# Recognition of KCTD9 by a helical minibinder

The target is a bacterial protein annotated as BTB/POZ domain-containing protein KCTD9; the sequence may represent just one domain.

Target sequence: MKVVNRPRGWNFNIDGAPDAGVSVMAPDLSDGLVKLNITDIEFTDGLSIEGAEITEGRPEPIDIKTCVLKRSVFKNILFIESAVKKLDVNNVRFEHCDFSNAAFSGAVIHRAEFVNCKMLGTNFTEAVFRNVSFKDCKCDYAFFSFANFKQVKFDNCGMIQSDFQRAALSKFAFSKCNLTASQFSGVSMRGLDISDCEIEGIIAGAEDLKGAVISSHQAIQLAAVFGLNIKF

Its site is a surface of loops, where aromatic Tyr141 and Phe143 lie among polar and acidic residues such as Asp63, Glu81, Asn101, Asn123 and Gln161.

Starting binder: MSEEERVALRLHILYRRYTDLAVAAIAQGREDEIRPLRERAHDARDGRSDEREGRLSPAEQIALMRELIAEAERFLAS

This is the structural model for those sequences.
């Protein structure tokens, strides 16, 4: 597979399939999990959960210093407005969870899946993501500024006005995402294929967009970034 | 629009406005002068304040962010 970034000319036949060249290791959940009720969990500093499947819950908003989640599955949990100063996630799947307006600045998240989750306005500023997938999530207004992404994929996610300012993207893909009015200033988008995404109003400079893979229609949407006026 | 989405949008707009002002201050070579305000803004975005324990409510966050924006605006005008 080859992604060609050229300083001149359009290359609409580049290997720009959303999944090309990005491999995300799924969480290892092969060992059996113990089913727990959310009411069995005391959300206090130093919380550590390993090997659990937890379903259905609306805990009071969490405000704790440290939390470690390992080899677990969380389904239908509302973590709205919760905060963890030092969140560590490893081999976890979140399904239909709601993290809206939660604060997870500086989180370290490895081998995780977020499926059908809400992360409206969730704060992941300066987080580190490695081998993480987000599928069918709503991340509108979320903060990913200054985050480090390696082997990460957002698939079919709403990401209106999401903020990736100065994020580092490595082995990173968007597929069928709504990036309307999202912020990419200071992000190298070289080799990033956004051709199947909604990008109206995307905020980025010309240098940020250098080497990005786009559709011909999107070139029209990006004309203003390059000081162009389009006449039909 | 859900209440969660409305809160997220309001906080996003306020924090983006604040960030623009902070960047402007840095461009004027005044980073050291605005650093205390920047630290307070980061805490406010996370729902924290030096003045109390526990997480700020969304209404409290919004009010605090508006106050910090006003301070940043006055700072840049000085």

Each round makes substitutions in the parent sequence, the best version of this 78-residue binder so far. All structures and binding effects are computed rather than measured, and may be mistaken.

## 1. p.Asp46Thr/p.Arg55Leu

Binder Asp46, in helix 2, hydrogen-bonds to target Ser105 and Asn123 and rests on Ala103. In the following loop, Arg55 bonds through its backbone to target Asp63, reaches the backbones of Glu81 and Asn101, and lies against Ala83.

Given these substitutions, the variant is expected to fall far short of the parent sequence in binding. No reliable complex emerges. Leucine cannot make arginine's side-chain hydrogen bonds and threonine lacks aspartate's charge, so either could be responsible.

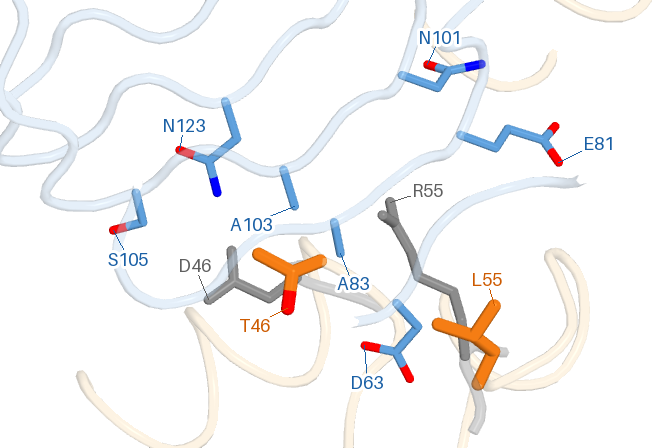
Substitutions p.Asp46Thr/p.Arg55Leu near target Glu81, Asn101, Ser105 and Asn123, with old side chains gray, new ones orange and target residues blue. Each close-up shows one of several predicted models, with close polar atoms joined by dashes; the discussion ignores those that don't recur across predictions.

## 2. p.Val7Ile/p.Leu9Arg

In the binder's first helix, Val7 touches target Asn101 and Leu9 touches Tyr141.

In this model, the pair appears to leave the binder better at binding, and both are carried forward. The partners stay the same. Isoleucine offers slightly more surface, and arginine can lay its long chain against a tyrosine ring while keeping its charge solvated; either might help.

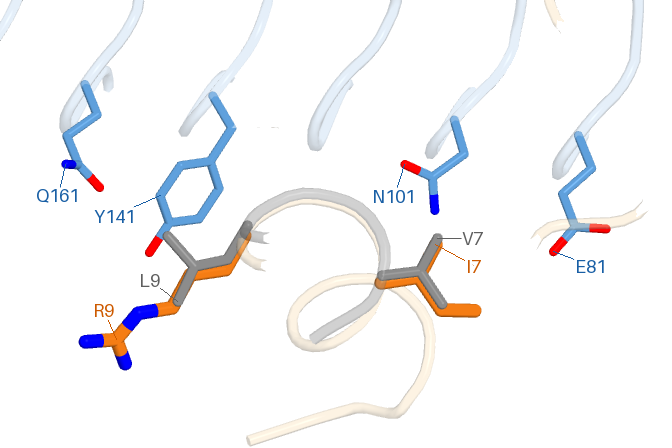
Substitutions p.Val7Ile/p.Leu9Arg with target Asn101 and Tyr141.

## 3. p.Glu5Arg/p.His12Trp

Binder Glu5, in helix 1, contacts target Leu120 and pairs with Lys138, but lies near the similarly charged Asp140. His12 sits against target Tyr141 and Gln161.

Predicted affinity class: improved. Both substitutions join the parent sequence. Arg5 keeps Leu120 and forms a salt bridge with Asp140. Trp12 spans Tyr141, Phe143 and Gln161, hydrogen-bonding to the Gln161 backbone. Charge matching and broader aromatic packing are both plausible causes.

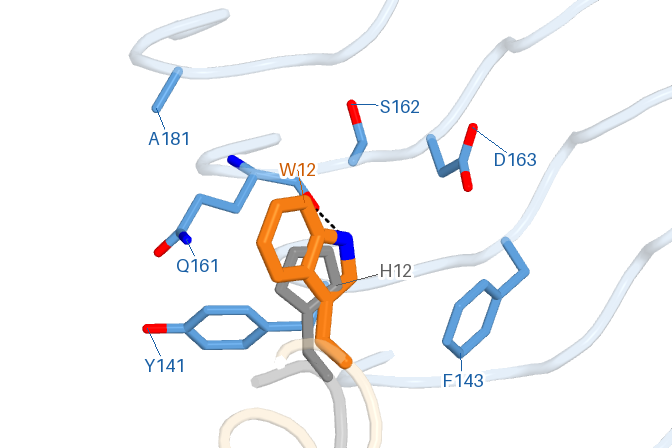
Substitution p.His12Trp with target Tyr141, Phe143 and Gln161.

## 4. p.Arg5Phe/p.Arg55Val/p.Pro58Arg

Binder Arg5 pairs with target Asp140, Arg55 links to Asp63, Glu81 and Asn101, and Pro58, in helix 3, leans on Glu81.

The variant is expected to bind far less well than the parent sequence, and cannot be placed on the target with confidence. Arg55 has again given way to a hydrophobic residue, though the loss of the salt bridge or of proline's rigidity could also matter.

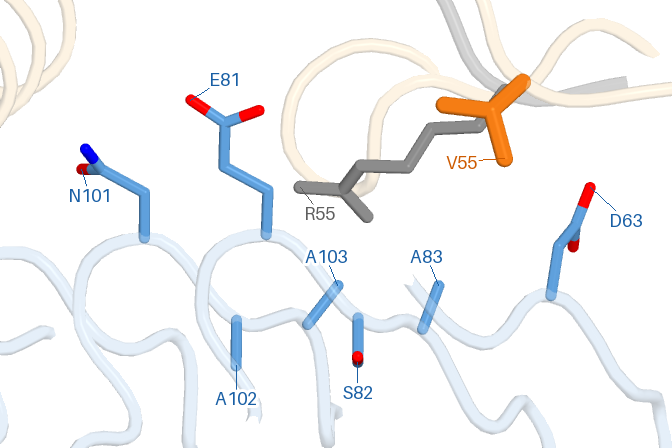
Substitution p.Arg55Val with target Asp63, Glu81, Ala83 and Asn101.

## 5. p.Arg5Glu/p.Arg45Asn

Binder Arg5 contacts target Leu120 and Asp140. Arg45, in helix 2, lies across target Asn123, Thr125 and Phe143, with a hydrogen bond to Thr125.

In this model, the pair appears to weaken binding. Glu5 regains Lys138 and touches Tyr141, but is again near Asp140. Asn45 reaches only Phe143, so reduced coverage there is a possible cause.

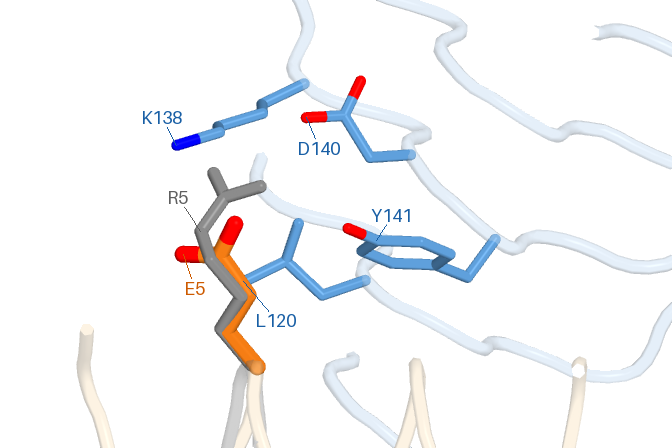
Substitution p.Arg5Glu with target Leu120, Lys138, Asp140 and Tyr141.

## 6. p.Arg5Glu/p.His42Gln/p.Arg45His

Binder Arg5 still pairs with target Asp140, and Arg45 covers Asn123, Thr125 and Phe143. His42, also in helix 2, has no consistent partner.

Predicted affinity class: improved. All three substitutions are kept. Glu5 touches Tyr141 near Asp140, Gln42 grazes target Glu126, and His45 rests on Asn123 and Phe143. Round 5 shares Glu5, so the difference between these rounds lies at positions 42 and 45. Histidine's ring may fit better than asparagine's amide, and the Asp140 salt bridge appears dispensable.

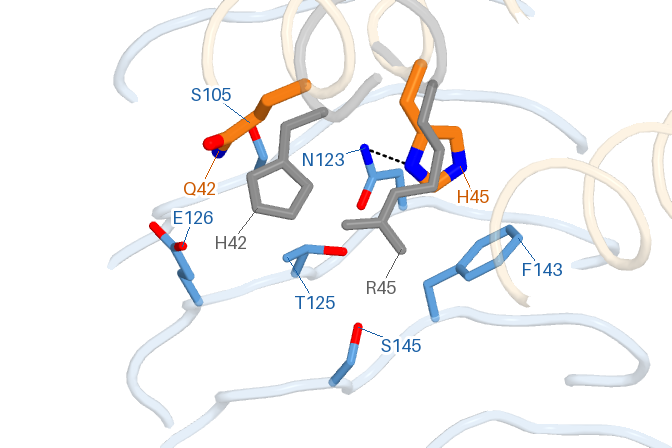
Substitutions p.His42Gln/p.Arg45His with target Asn123, Thr125, Glu126 and Phe143.

## 7. p.Arg9Pro/p.Arg55Glu

Binder Arg9 lies on target Tyr141. Arg55 now contacts target Asp63 and Glu81, bonding to the latter's backbone.

Given these substitutions, predicted binding falls far below that of the parent sequence, with no dependable binding arrangement. Proline may disrupt helix 1, and glutamate would bring negative charge to an already acidic patch.

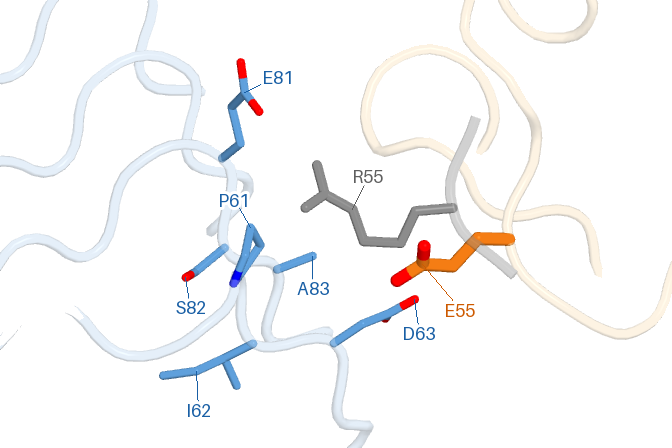
Substitution p.Arg55Glu with target Asp63 and Glu81.

## 8. p.Leu11His/p.Asp20Glu

Both positions are in binder helix 1. Leu11 only brushes target Phe143, and Asp20 has no lasting target contact.

In this model, the pair appears to leave the binder much worse at binding. His11 still brushes Phe143, Glu20 remains unengaged, and binder Glu5 is no longer near Asp140. The contacts do not explain the loss; perhaps Leu11 supports the binder's own fold.

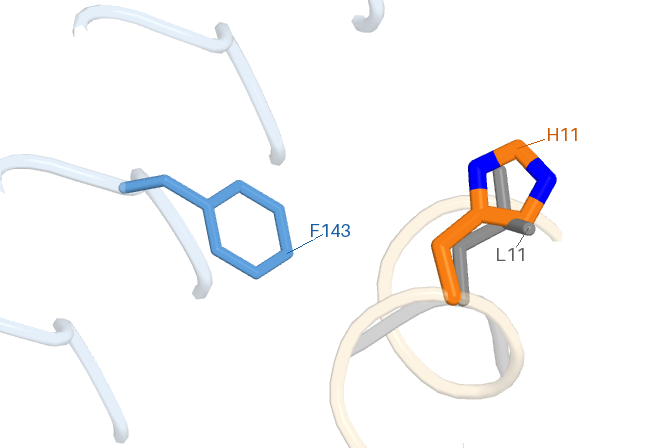
Substitution p.Leu11His with target Phe143.

## 9. p.Glu5Leu/p.Arg55Tyr

Binder Glu5 touches target Tyr141 near Asp140, while Arg55 lies against Asp63 and Glu81.

Predicted affinity class: severely compromised. Yet Leu5 keeps Tyr141 without the charge repulsion, and Tyr55 hydrogen-bonds to Asp63 and the Glu81 backbone. Binder Arg9 even gains a hydrogen bond to Tyr141, and Gln42 reaches target Ser105 and Thr125. These contacts hardly suggest a loss, but removing a positive charge beside acidic residues could account for it.

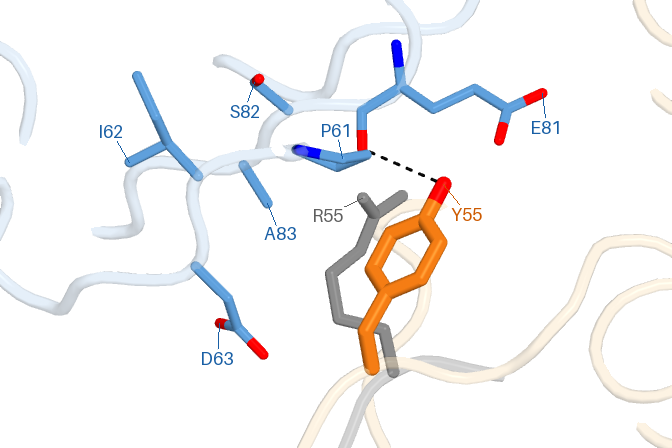
Substitution p.Arg55Tyr with target Asp63 and Glu81.

## 10. p.Trp12His/p.Asp20Ser

Binder Trp12 covers target Tyr141, Phe143 and Gln161 and bonds to the Gln161 backbone. Asp20 is not engaged with the target.

The variant is expected to trail the parent sequence by a wide margin. His12 preserves the same partners and hydrogen bond, and Ser20 finds none. The smaller ring probably buries less surface, although serine could also destabilize the helix.

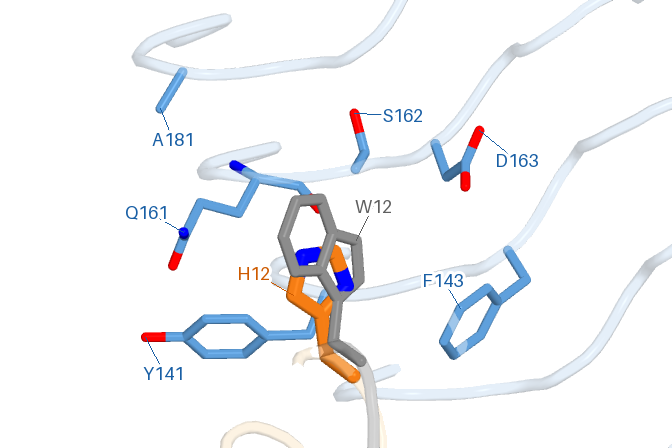
Substitution p.Trp12His with target Tyr141, Phe143 and Gln161.

## 11. p.Ala8Tyr/p.His45Val

Binder Ala8, in helix 1, nestles against target Leu120 and Tyr141. His45 meets target Asn123 and Phe143.

In this model, the pair appears to weaken binding greatly, and no credible complex forms. Tyrosine may be too large for the space alanine occupies, while valine loses histidine's flat, polar ring.

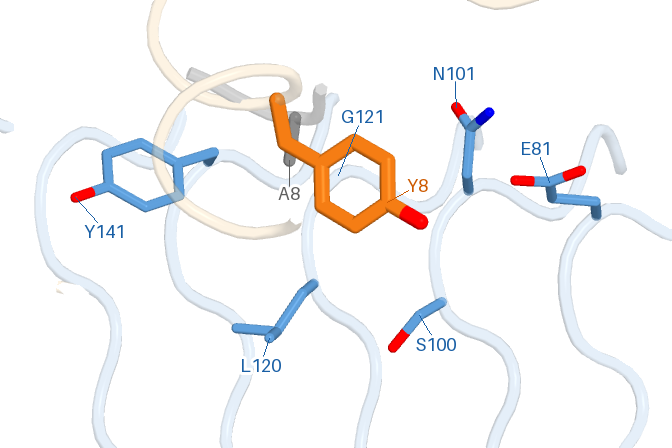
Substitution p.Ala8Tyr with target Leu120 and Tyr141.

## 12. p.Ala8Trp/p.Trp12Phe/p.Val23Glu

Binder Ala8 and Trp12 both contact target Tyr141, with Trp12 also bonding to the Gln161 backbone. Val23, farther along helix 1, skims target Gln165.

Predicted affinity class: severely compromised. The binder's placement is again uncertain. A second bulky residue at position 8 supports the idea of crowding, but phenylalanine also lacks tryptophan's hydrogen-bond donor, and the effect of Glu23 cannot be separated.

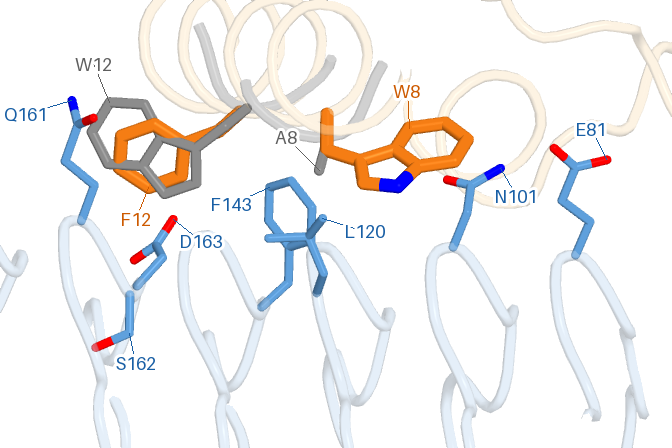
Substitutions p.Ala8Trp/p.Trp12Phe with target Leu120, Phe143 and Gln161.

## 13. p.Trp12His/p.His45Asn

Binder Trp12 and His45 approach target Phe143 from different helices, and His45 also touches Asn123.

Given these substitutions, the variant is expected to bind much less well than the parent sequence. His12 keeps Tyr141 and Gln161 but loses Phe143, Asn45 loses Asn123, and binder Arg55 no longer lies against Asp63. Two smaller side chains likely leave the site less well covered.

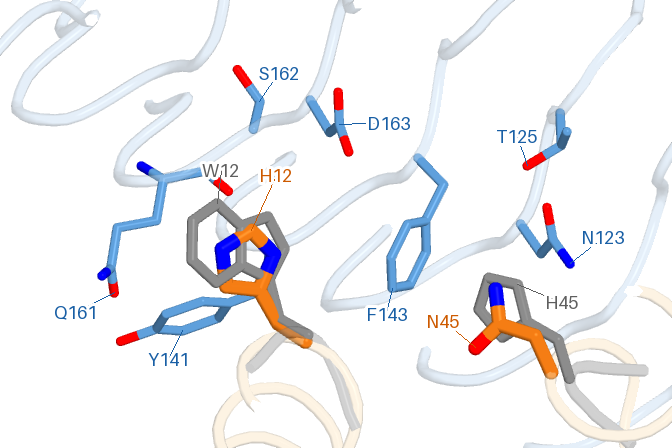
Substitutions p.Trp12His/p.His45Asn with target Asn123, Tyr141, Phe143 and Gln161.

## 14. p.Arg9Tyr/p.Trp12His/p.His45Arg

Binder Arg9 rests on target Tyr141, Trp12 on Tyr141, Phe143 and Gln161, and His45 on Asn123 and Phe143.

In this model, the combination appears to leave binding much poorer. Every replacement keeps its predecessor's partners, so contacts alone give no explanation. His12 is shared with rounds 10 and 13, making the loss of tryptophan the leading suspect, though it is never tested alone.

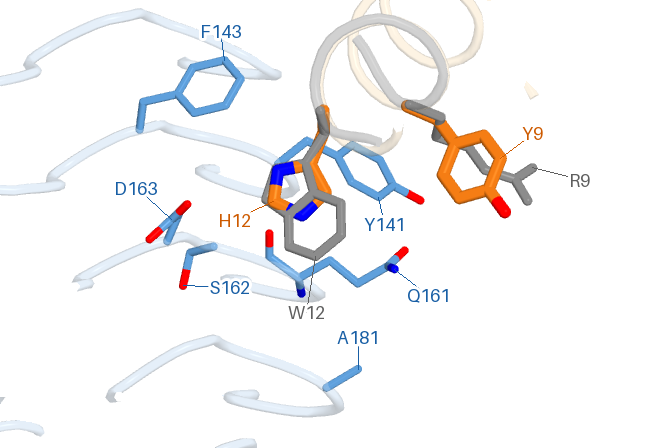
Substitutions p.Arg9Tyr/p.Trp12His with target Tyr141, Phe143 and Gln161.

## 15. p.Asp20Asn/p.Arg55Tyr/p.Pro58Asn

Binder Asp20 has no regular partner, Arg55 engages target Asp63 and Glu81, and Pro58 adjoins Glu81.

Predicted affinity class: severely compromised. No trustworthy complex is found. Since Tyr55 still allows a modelled complex in round 9, replacing Pro58 or Asp20 may add to the cost of losing arginine.

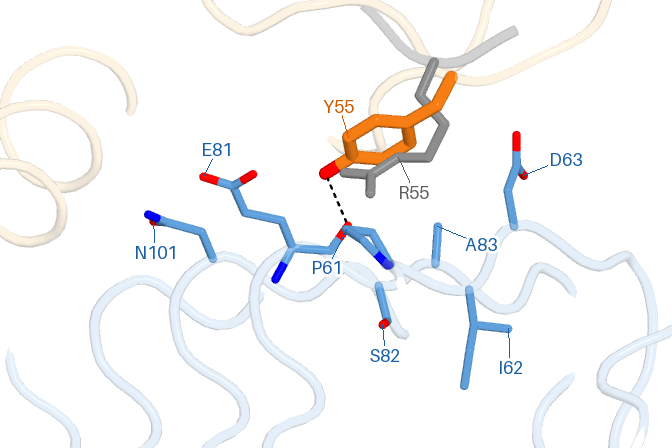
Substitution p.Arg55Tyr with target Asp63, Glu81 and Asn101.

## 16. p.Glu4Ser/p.Glu51Arg

Binder Glu4, early in helix 1, touches target Ile80 and Ser100 and bonds through its backbone to Asn101. Glu51, in the loop, makes no stable target contact.

Given these substitutions, the variant is expected to surpass the parent sequence in binding, and both are retained. Ser4 keeps only the backbone bond, and Arg51 finds no partner. Binder Arg9 gains a hydrogen bond to Tyr141, though that also occurs in the unsuccessful round 9. Both substitutions make the binder less negative, which may suit the target's acidic loops.

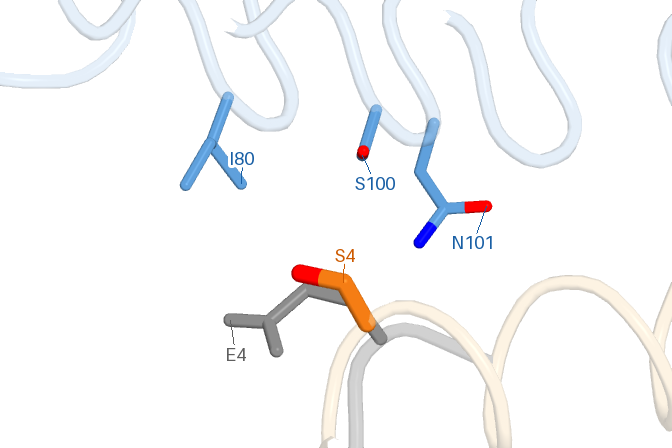
Substitution p.Glu4Ser with target Ile80, Ser100 and Asn101.

## The resulting design

Round 16 gives the best design overall, with a confidently modelled interface and predicted binding far better than at the start.

Final binder: MSESERIARRLWILYRRYTDLAVAAIAQGREDEIRPLRERAQDAHDGRSDRREGRLSPAEQIALMRELIAEAERFLAS

It carries p.Glu4Ser/p.Val7Ile/p.Leu9Arg/p.His12Trp/p.His42Gln/p.Arg45His/p.Glu51Arg, with position 5 back at its original glutamate.

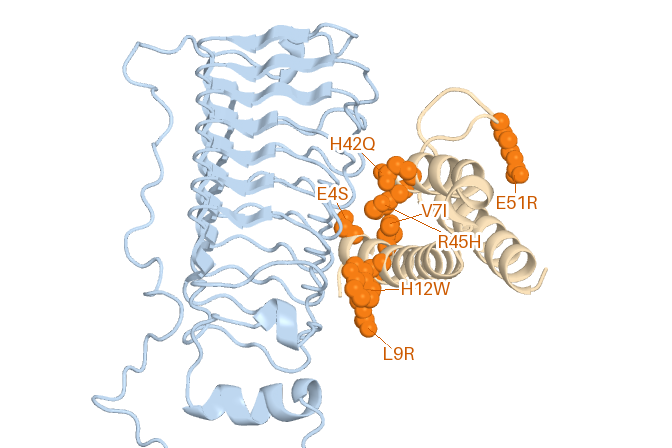
The whole final complex, with the target pale blue, the binder pale orange and side chains that differ from the start as orange spheres.

## What the target favors

Because substitutions come in groups, preferences at single positions remain inferences. At the target's Tyr141 and Phe143, the predictions favor a broad aromatic hydrogen-bond donor, binder Trp12, which also bonds to the Gln161 backbone. Around it lie a small Ala8, a long Arg9, Tyr15 and the compact ring of His45.

The acidic patch at target Asp63 and Glu81 appears to want binder Arg55, with Pro58 nearby: every variant replacing that arginine is predicted to bind far worse. Further polar links run from binder Asp46 to Ser105 and Asn123, from Arg16 to Asp163 and Gln165, and from the Ser4 backbone to Asn101, which Ile7 also touches. Position 5 accommodates either charge.

The predictions argue against bulk at position 8, proline at 9, smaller rings at 12, asparagine at 45, and neutral or acidic residues at 55. They also counsel care at Leu11 and Asp20, whose joint replacement is costly despite little direct contact with the target.